A binder to this site on the soluble ligand binding domain-containing protein of Coraliomargarita sinensis has to cover hydrophobic side chains on the target's strands while accommodating the acidic, basic and polar groups around them. Changes to a nanobody were tested against this surface, each on the best design so far. All structures and binding outcomes came from a computational model that assessed predicted interfaces, and none was measured.

Target sequence: MVTVLGHGVVEGKEGHYYFKTGYTLRQLLTDGTVELIKYPARVIRIQRESDKKKIISVDRKKLIEDPNIDGFTLKEGDIIYITEPFL

Starting nanobody: QVQLVESGGGLVQAGGSLRLSCAASGATYGPLIMTWFRQAPGKEREFVAAVYWSSGRTTYLPSVKGRFTISRDNAKNTVYLQMSSLKPEDTAVYYCGGFYLVDRSTDEWEDYWGQGTQVTVSS

Modelled complex:
Amino acid sequence: MVTVLGHGVVEGKEGHYYFKTGYTLRQLLTDGTVELIKYPARVIRIQRESDKKKIISVDRKKLIEDPNIDGFTLKEGDIIYITEPFL
Amino acid sequence: QVQLVESGGGLVQAGGSLRLSCAASGATYGPLIMTWFRQAPGKEREFVAAVYWSSGRTTYLPSVKGRFTISRDNAKNTVYLQMSSLKPEDTAVYYCGGFYLVDRSTDEWEDYWGQGTQVTVSS
Repeated sequence: MVTVLGHGVVEGKEGHYYFKTGYTLRQLLTDGTVELIKYPARVIRIQRESDKKKIISVDRKKLIEDPNIDGFTLKEGDIIYITEPFL
Repeated sequence: QVQLVESGGGLVQAGGSLRLSCAASGATYGPLIMTWFRQAPGKEREFVAAVYWSSGRTTYLPSVKGRFTISRDNAKNTVYLQMSSLKPEDTAVYYCGGFYLVDRSTDEWEDYWGQGTQVTVSS
């Protein structure tokens, strides 16, 4: 289970998402599981339960568009921040 | 550095109420999101509630929706979790979390966590 938060997620779609071992952030973003606004922020930020002080940054566009980029395997307890861009 | 300090935990009977507080200090900027998570022994952390600092929009774990209310007091840099209709399965250590901008020029963000406050609900 992971938690998805931020105004880059369509209102009412924030919260918990369940997944099988080996599921990736790329899959989460592309298989229709998480509904995003039209123009979410480029950088997705992830906090892992194993290292709560460190924020992992993932380029959303590269993740989705470049198959050579690692898909970013999700782990139990991950918090995924998907924000809207600000001026 | 941002410091988060939880308070308000304790022992309460099923059906009772409790209010948790989380006071923040040391931030250059306000948080984007403040959260409550909980963790029972031998379990992974579980999201409980979030409030978006600027808009006040809230999100809840489905099993607590309608029983718990997250709120904020911007003047005190404090977030609250009002818990009502408590059940034994709500027993856990409750952690306050905050997602903060720490450097605007480099777009650097960090998560901060409190030490936790124990909530025990007896049957």

Residues are numbered sequentially along each chain, not by an antibody scheme.

## Candidate 1: Asp111Tyr

In the binder's CDR3, Asp111 hydrogen-bonded to target Gln47 and Tyr81 and lay against Ile55. Scoring placed Asp111Tyr below the starting design in predicted binding, and it was dropped. Tyrosine kept only the Tyr81 hydrogen bond, and binder Arg45 lost contacts too, suggesting that the bulky ring disturbed its surroundings.

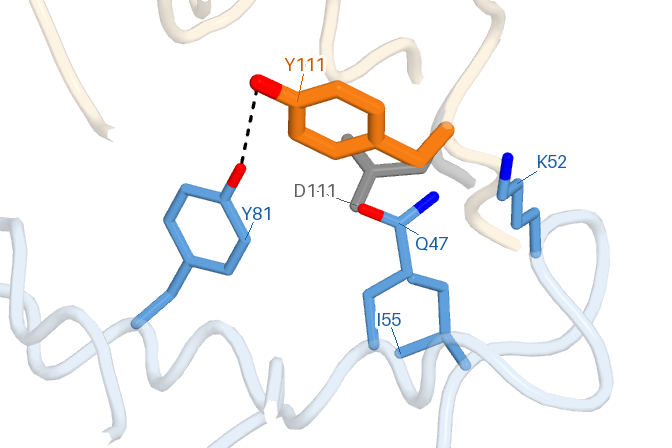
Asp111Tyr, with the old side chain in gray, the new one in orange, and target Gln47, Lys52, Ile55 and Tyr81 in blue. Throughout, dashed lines are the polar contacts of just the one model drawn; the text follows the consensus of the predictions, so the two can differ.

## Candidate 2: Ser55Thr

Binder Ser55, in CDR2, only grazed target His7. The predicted effect of Ser55Thr on binding was neutral, so serine stayed. Threonine was equally peripheral, probably leaving its extra methyl group little to touch.

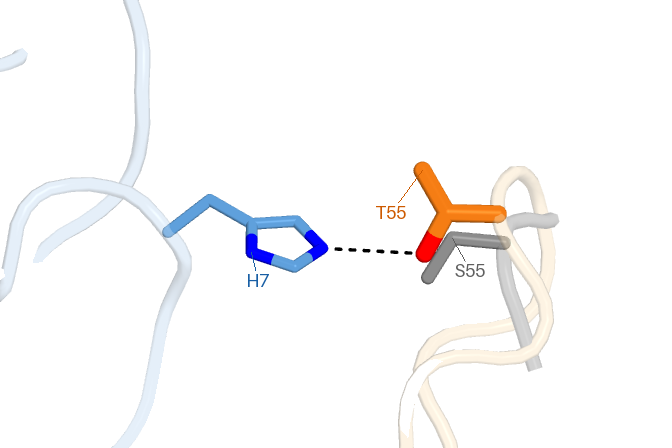
Ser55Thr beside target His7.

## Candidate 3: Thr59Tyr

Thr59 in the binder's CDR2 rested against target Glu14. Thr59Tyr greatly weakened predicted binding and was discarded. The tyrosine could not be placed reliably, so contacts offered no explanation, although the ring may have lacked room.

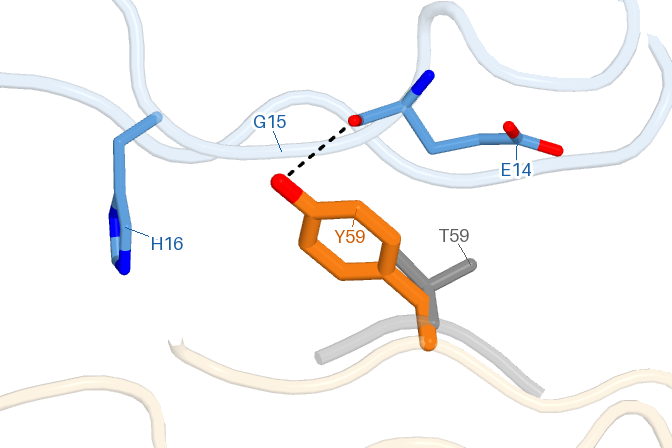
Thr59Tyr with target Glu14, Gly15 and His16.

## Candidate 4: Asp111Gln

Asp111Gln put a neutral amide in place of the binder carboxylate that bonded to target Gln47 and Tyr81. For modelled binding the change was beneficial, and it was carried forward. Glutamine touched Gln47 and hydrogen-bonded to Tyr81, gaining no new partner. The contacts did not explain the improvement, but an amide may cost less to bury than a charge.

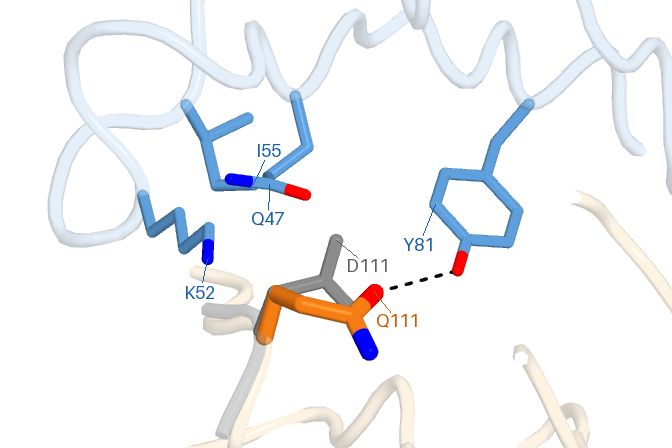
Asp111Gln with target Gln47, Lys52, Ile55 and Tyr81.

## Candidate 5: Ile33Leu

Binder Ile33, in CDR1, sat against target Leu5 and Tyr81. With Ile33Leu in the sequence, predicted affinity was essentially unchanged, and isoleucine was retained. Leucine reached the same residues, so this hydrophobic patch appeared to accept either branching pattern.

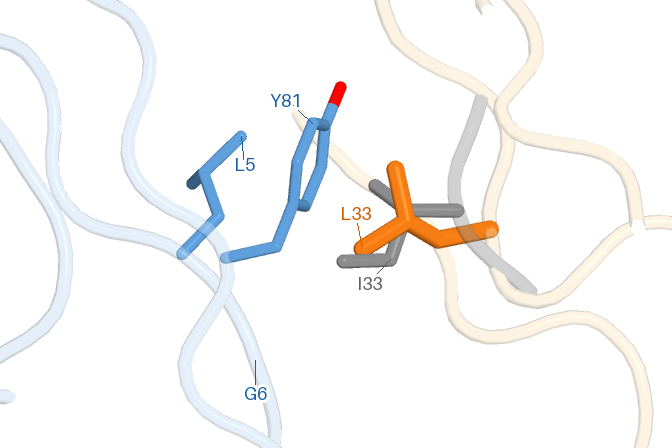
Ile33Leu with target Leu5, Gly6 and Tyr81.

## Candidate 6: Arg57Tyr

Arg57 in the binder's CDR2 formed salt bridges with target Glu11 and Glu14 and a hydrogen bond to His7. The model placed Arg57Tyr about level with the best design so far, and it was not adopted. Tyrosine lay against both glutamates and hydrogen-bonded to Glu14 and the target's Gly12 backbone, which plausibly offset the lost charge pairing.

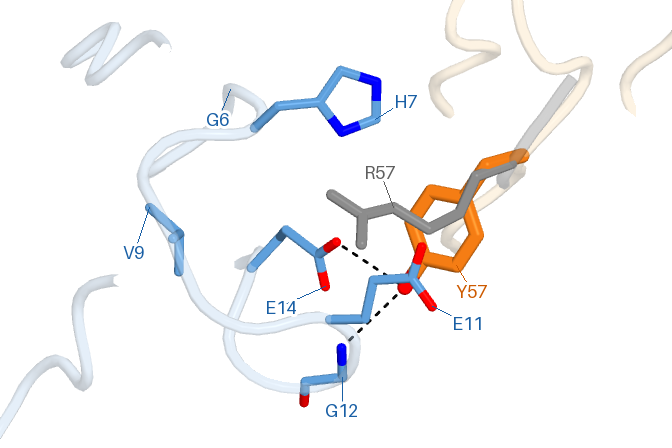
Arg57Tyr with target His7, Glu11, Gly12 and Glu14.

## Candidate 7: Tyr52Phe

Binder Tyr52, in CDR2, covered target Gly6 and His7 and hydrogen-bonded to the Gly6 backbone. The binding prediction for Tyr52Phe was unfavorable, so tyrosine stayed. Phenylalanine kept the packing and also touched target Glu14, but had no hydroxyl to bond with the backbone. That loss was the likely cause, though binder Arg57 also lost its salt bridge to target Glu11.

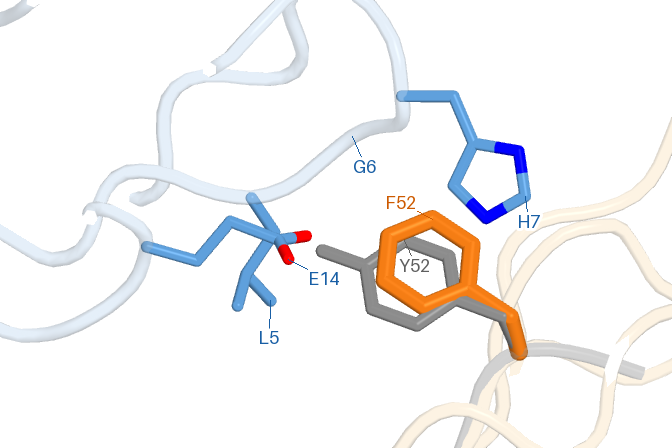
Tyr52Phe with target Leu5, Gly6, His7 and Glu14.

## Candidate 8: Phe99Leu

Phe99 in the binder's CDR3 contacted target Arg45, Ile55 and Tyr81. Phe99Leu strengthened predicted binding and joined Asp111Gln in the best design so far. Leucine kept Ile55 and Tyr81 but no longer reached the arginine. Nearby, binder Trp109 and Glu110 gained contact with target Ile55 and Lys53, respectively, while some framework contacts disappeared. The smaller side chain may have let CDR3 settle more comfortably.

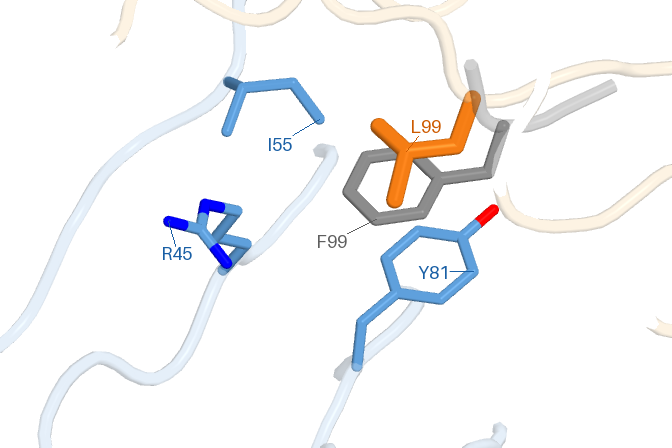
Phe99Leu with target Arg45, Ile55 and Tyr81.

## Candidate 9: Ser55Asp

Ser55Asp introduced a negative charge where the binder's serine made marginal contact with target His7. In terms of computed binding the change was neutral, and it was set aside. Aspartate also merely brushed His7, apparently too loosely for its charge to matter.

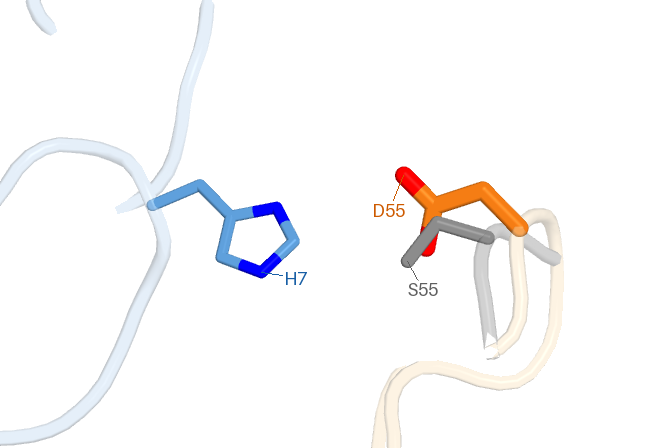
Ser55Asp beside target His7.

## Candidate 10: Tyr52Trp

By this stage, binder Tyr52 hydrogen-bonded to target Glu14 as well as the Gly6 backbone. With Tyr52Trp in place, expected affinity was about the same, and tyrosine was kept. Tryptophan bonded to target His7 instead and extended its packing to Leu5 and Thr83. Together with the phenylalanine result, this suggested a preference for a ring that can donate a hydrogen bond.

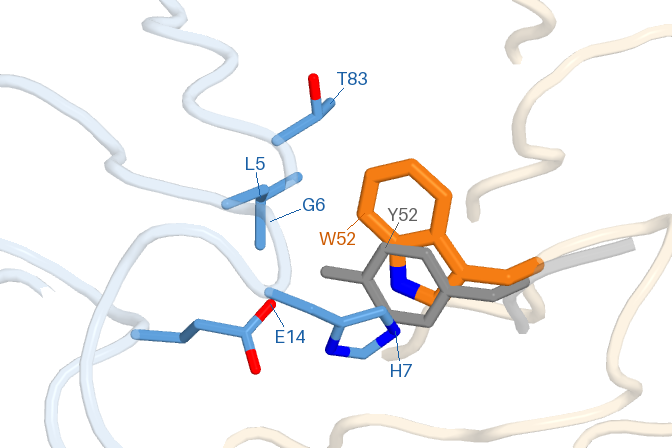
Tyr52Trp with target Leu5, Gly6, His7, Glu14 and Thr83.

## Candidate 11: Leu32Tyr

Binder Leu32, in CDR1, scarcely reached target Thr83 and Leu87. Predicted binding put Leu32Tyr above the best design so far, and the change was adopted. Tyrosine lay against target Thr83 and Glu84 and hydrogen-bonded to Glu84 and the His7 backbone. The gain probably came from engaging two target loops through a previously underused position.

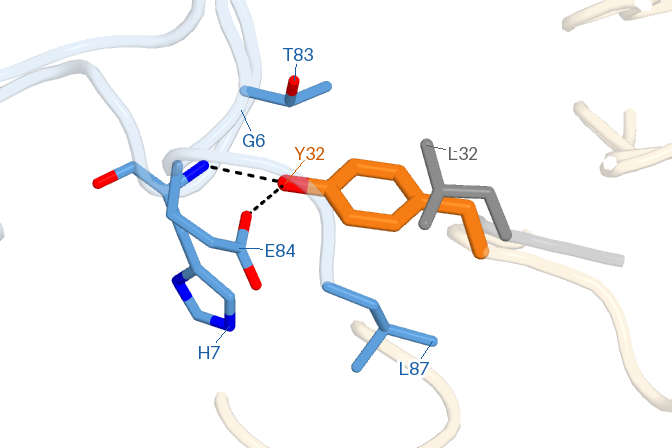
Leu32Tyr with target His7, Thr83, Glu84 and Leu87.

## Candidate 12: Tyr32Phe

Tyr32Phe removed the hydroxyl from the binder tyrosine that linked target His7 and Glu84. The computed effect on binding was unfavorable, and the change was rejected. Phenylalanine retained only the contact with target Thr83, and binder Ser55 and Arg57 lost their bonds to His7. The hydroxyl therefore seemed important to tyrosine's advantage.

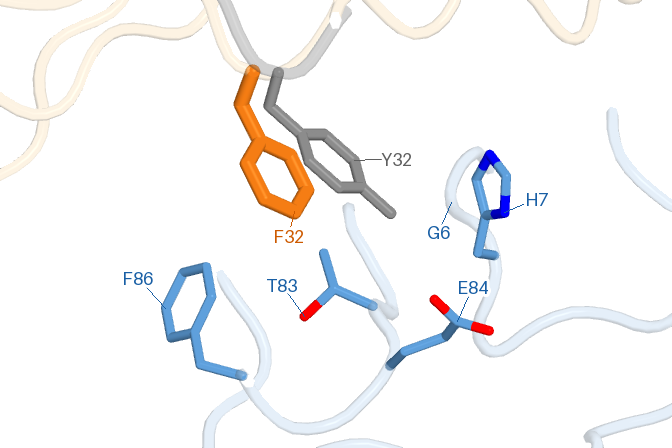
Tyr32Phe with target His7, Thr83, Glu84 and Phe86.

## Candidate 13: Tyr32Arg

Tyr32Arg exchanged the same binder tyrosine, bonded to target His7 and Glu84, for a flexible cation. It weakened modelled binding, so tyrosine remained. Arginine formed a salt bridge with Glu84, bonded to its backbone and touched target Thr83 and Phe86. Like leucine and phenylalanine, however, it missed the His7 backbone, a loss that charge pairing apparently could not repay.

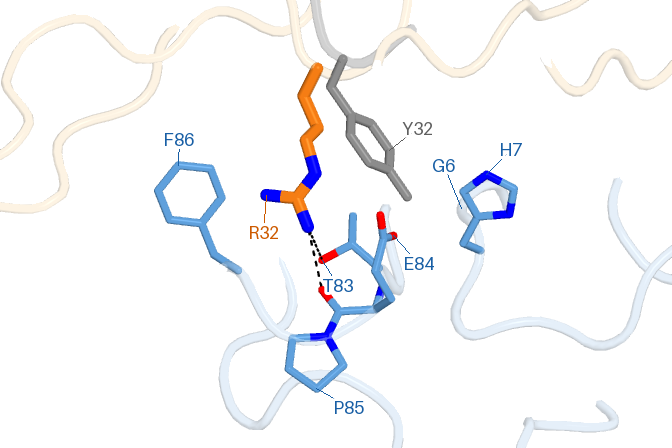
Tyr32Arg with target His7, Thr83, Glu84 and Phe86.

## Candidate 14: Glu110Arg

Binder Glu110, in CDR3, now made only glancing contact with target Ile55. For predicted binding, Glu110Arg was neutral, and it was not kept. Arginine just skimmed target Lys53 and Ile55, so the position was probably too exposed for charge reversal to count.

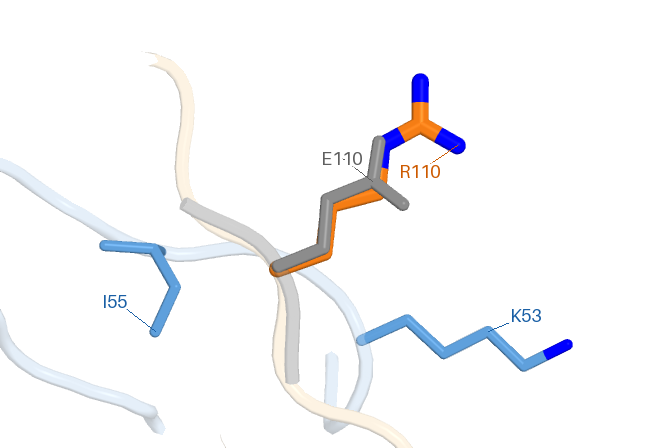
Glu110Arg with target Lys53 and Ile55.

## Candidate 15: Arg57Lys

In the best design so far, binder Arg57 hydrogen-bonded to target His7, touched Glu11 and formed a salt bridge with Glu14. Once Arg57Lys was introduced, computed affinity was little changed, and arginine stayed. Lysine rested on His7 and paired with Glu11, one acidic partner seemingly substituting for the other.

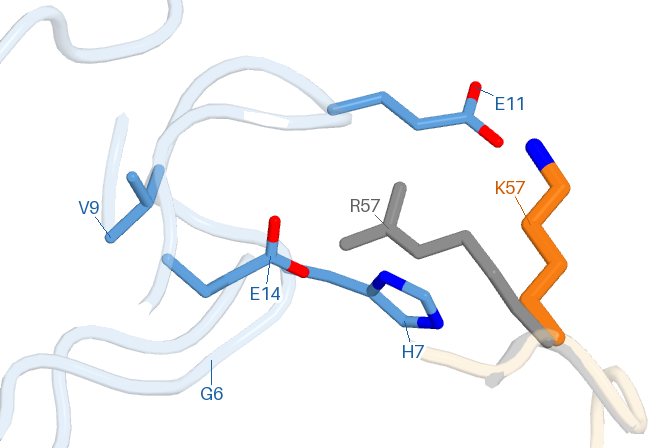
Arg57Lys with target His7, Glu11 and Glu14.

## Candidate 16: Gln111Ser

Binder Gln111 touched target Gln47 and hydrogen-bonded to Tyr81. The prediction for Gln111Ser was roughly level with the best design so far, and glutamine was retained. Serine instead made hydrogen bonds to the backbone of target Lys52 and Lys53, the latter through its own backbone. Neutral polar residues of modest size thus appeared able to serve here through different partners.

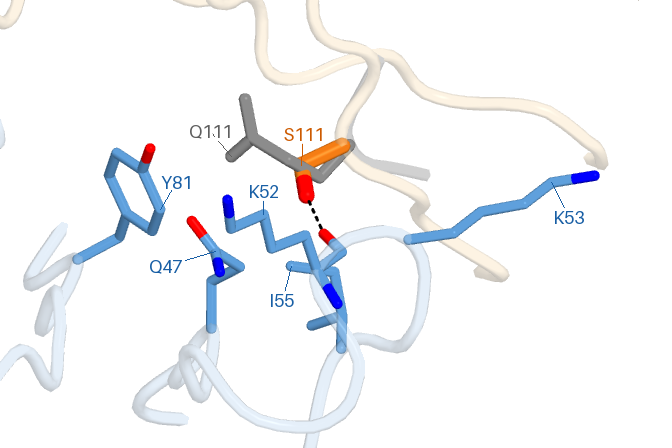
Gln111Ser with target Gln47, Lys52, Lys53 and Tyr81.

## The resulting design

The best design overall combined Leu32Tyr, Phe99Leu and Asp111Gln. Its predicted binding was far better than that of the starting nanobody, and its interface was modelled with confidence.

Final sequence: QVQLVESGGGLVQAGGSLRLSCAASGATYGPYIMTWFRQAPGKEREFVAAVYWSSGRTTYLPSVKGRFTISRDNAKNTVYLQMSSLKPEDTAVYYCGGLYLVDRSTDEWEQYWGQGTQVTVSS

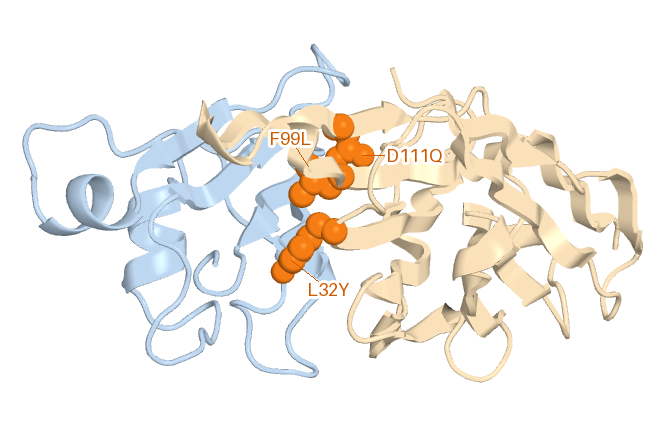
The final complex, with the target in pale blue, the binder in pale orange and the changed side chains as orange spheres.

## What the predictions favored

The predictions favored aromatic hydrogen-bond donors facing the target's Gly6–His7 loop: tyrosine at binder position 32, where it also reached target Glu84, and tyrosine or tryptophan at 52. Around target Tyr81, they favored isoleucine or leucine at binder position 33, leucine over phenylalanine at 99, and glutamine or serine at 111. Binder position 57 accepted arginine, lysine or tyrosine, each engaging a target glutamate, while 55 and 110 were indifferent to the changes tried.

The binder's framework residues Phe37, Arg45, Phe47 and Trp113 covered much of the target's strand surface, and its Asp107 and Trp109 held target Arg45, although none of these was varied. The predictions argued against phenylalanine at binder positions 32 or 52, arginine at 32, and tyrosine at 111 or, most strongly, at 59.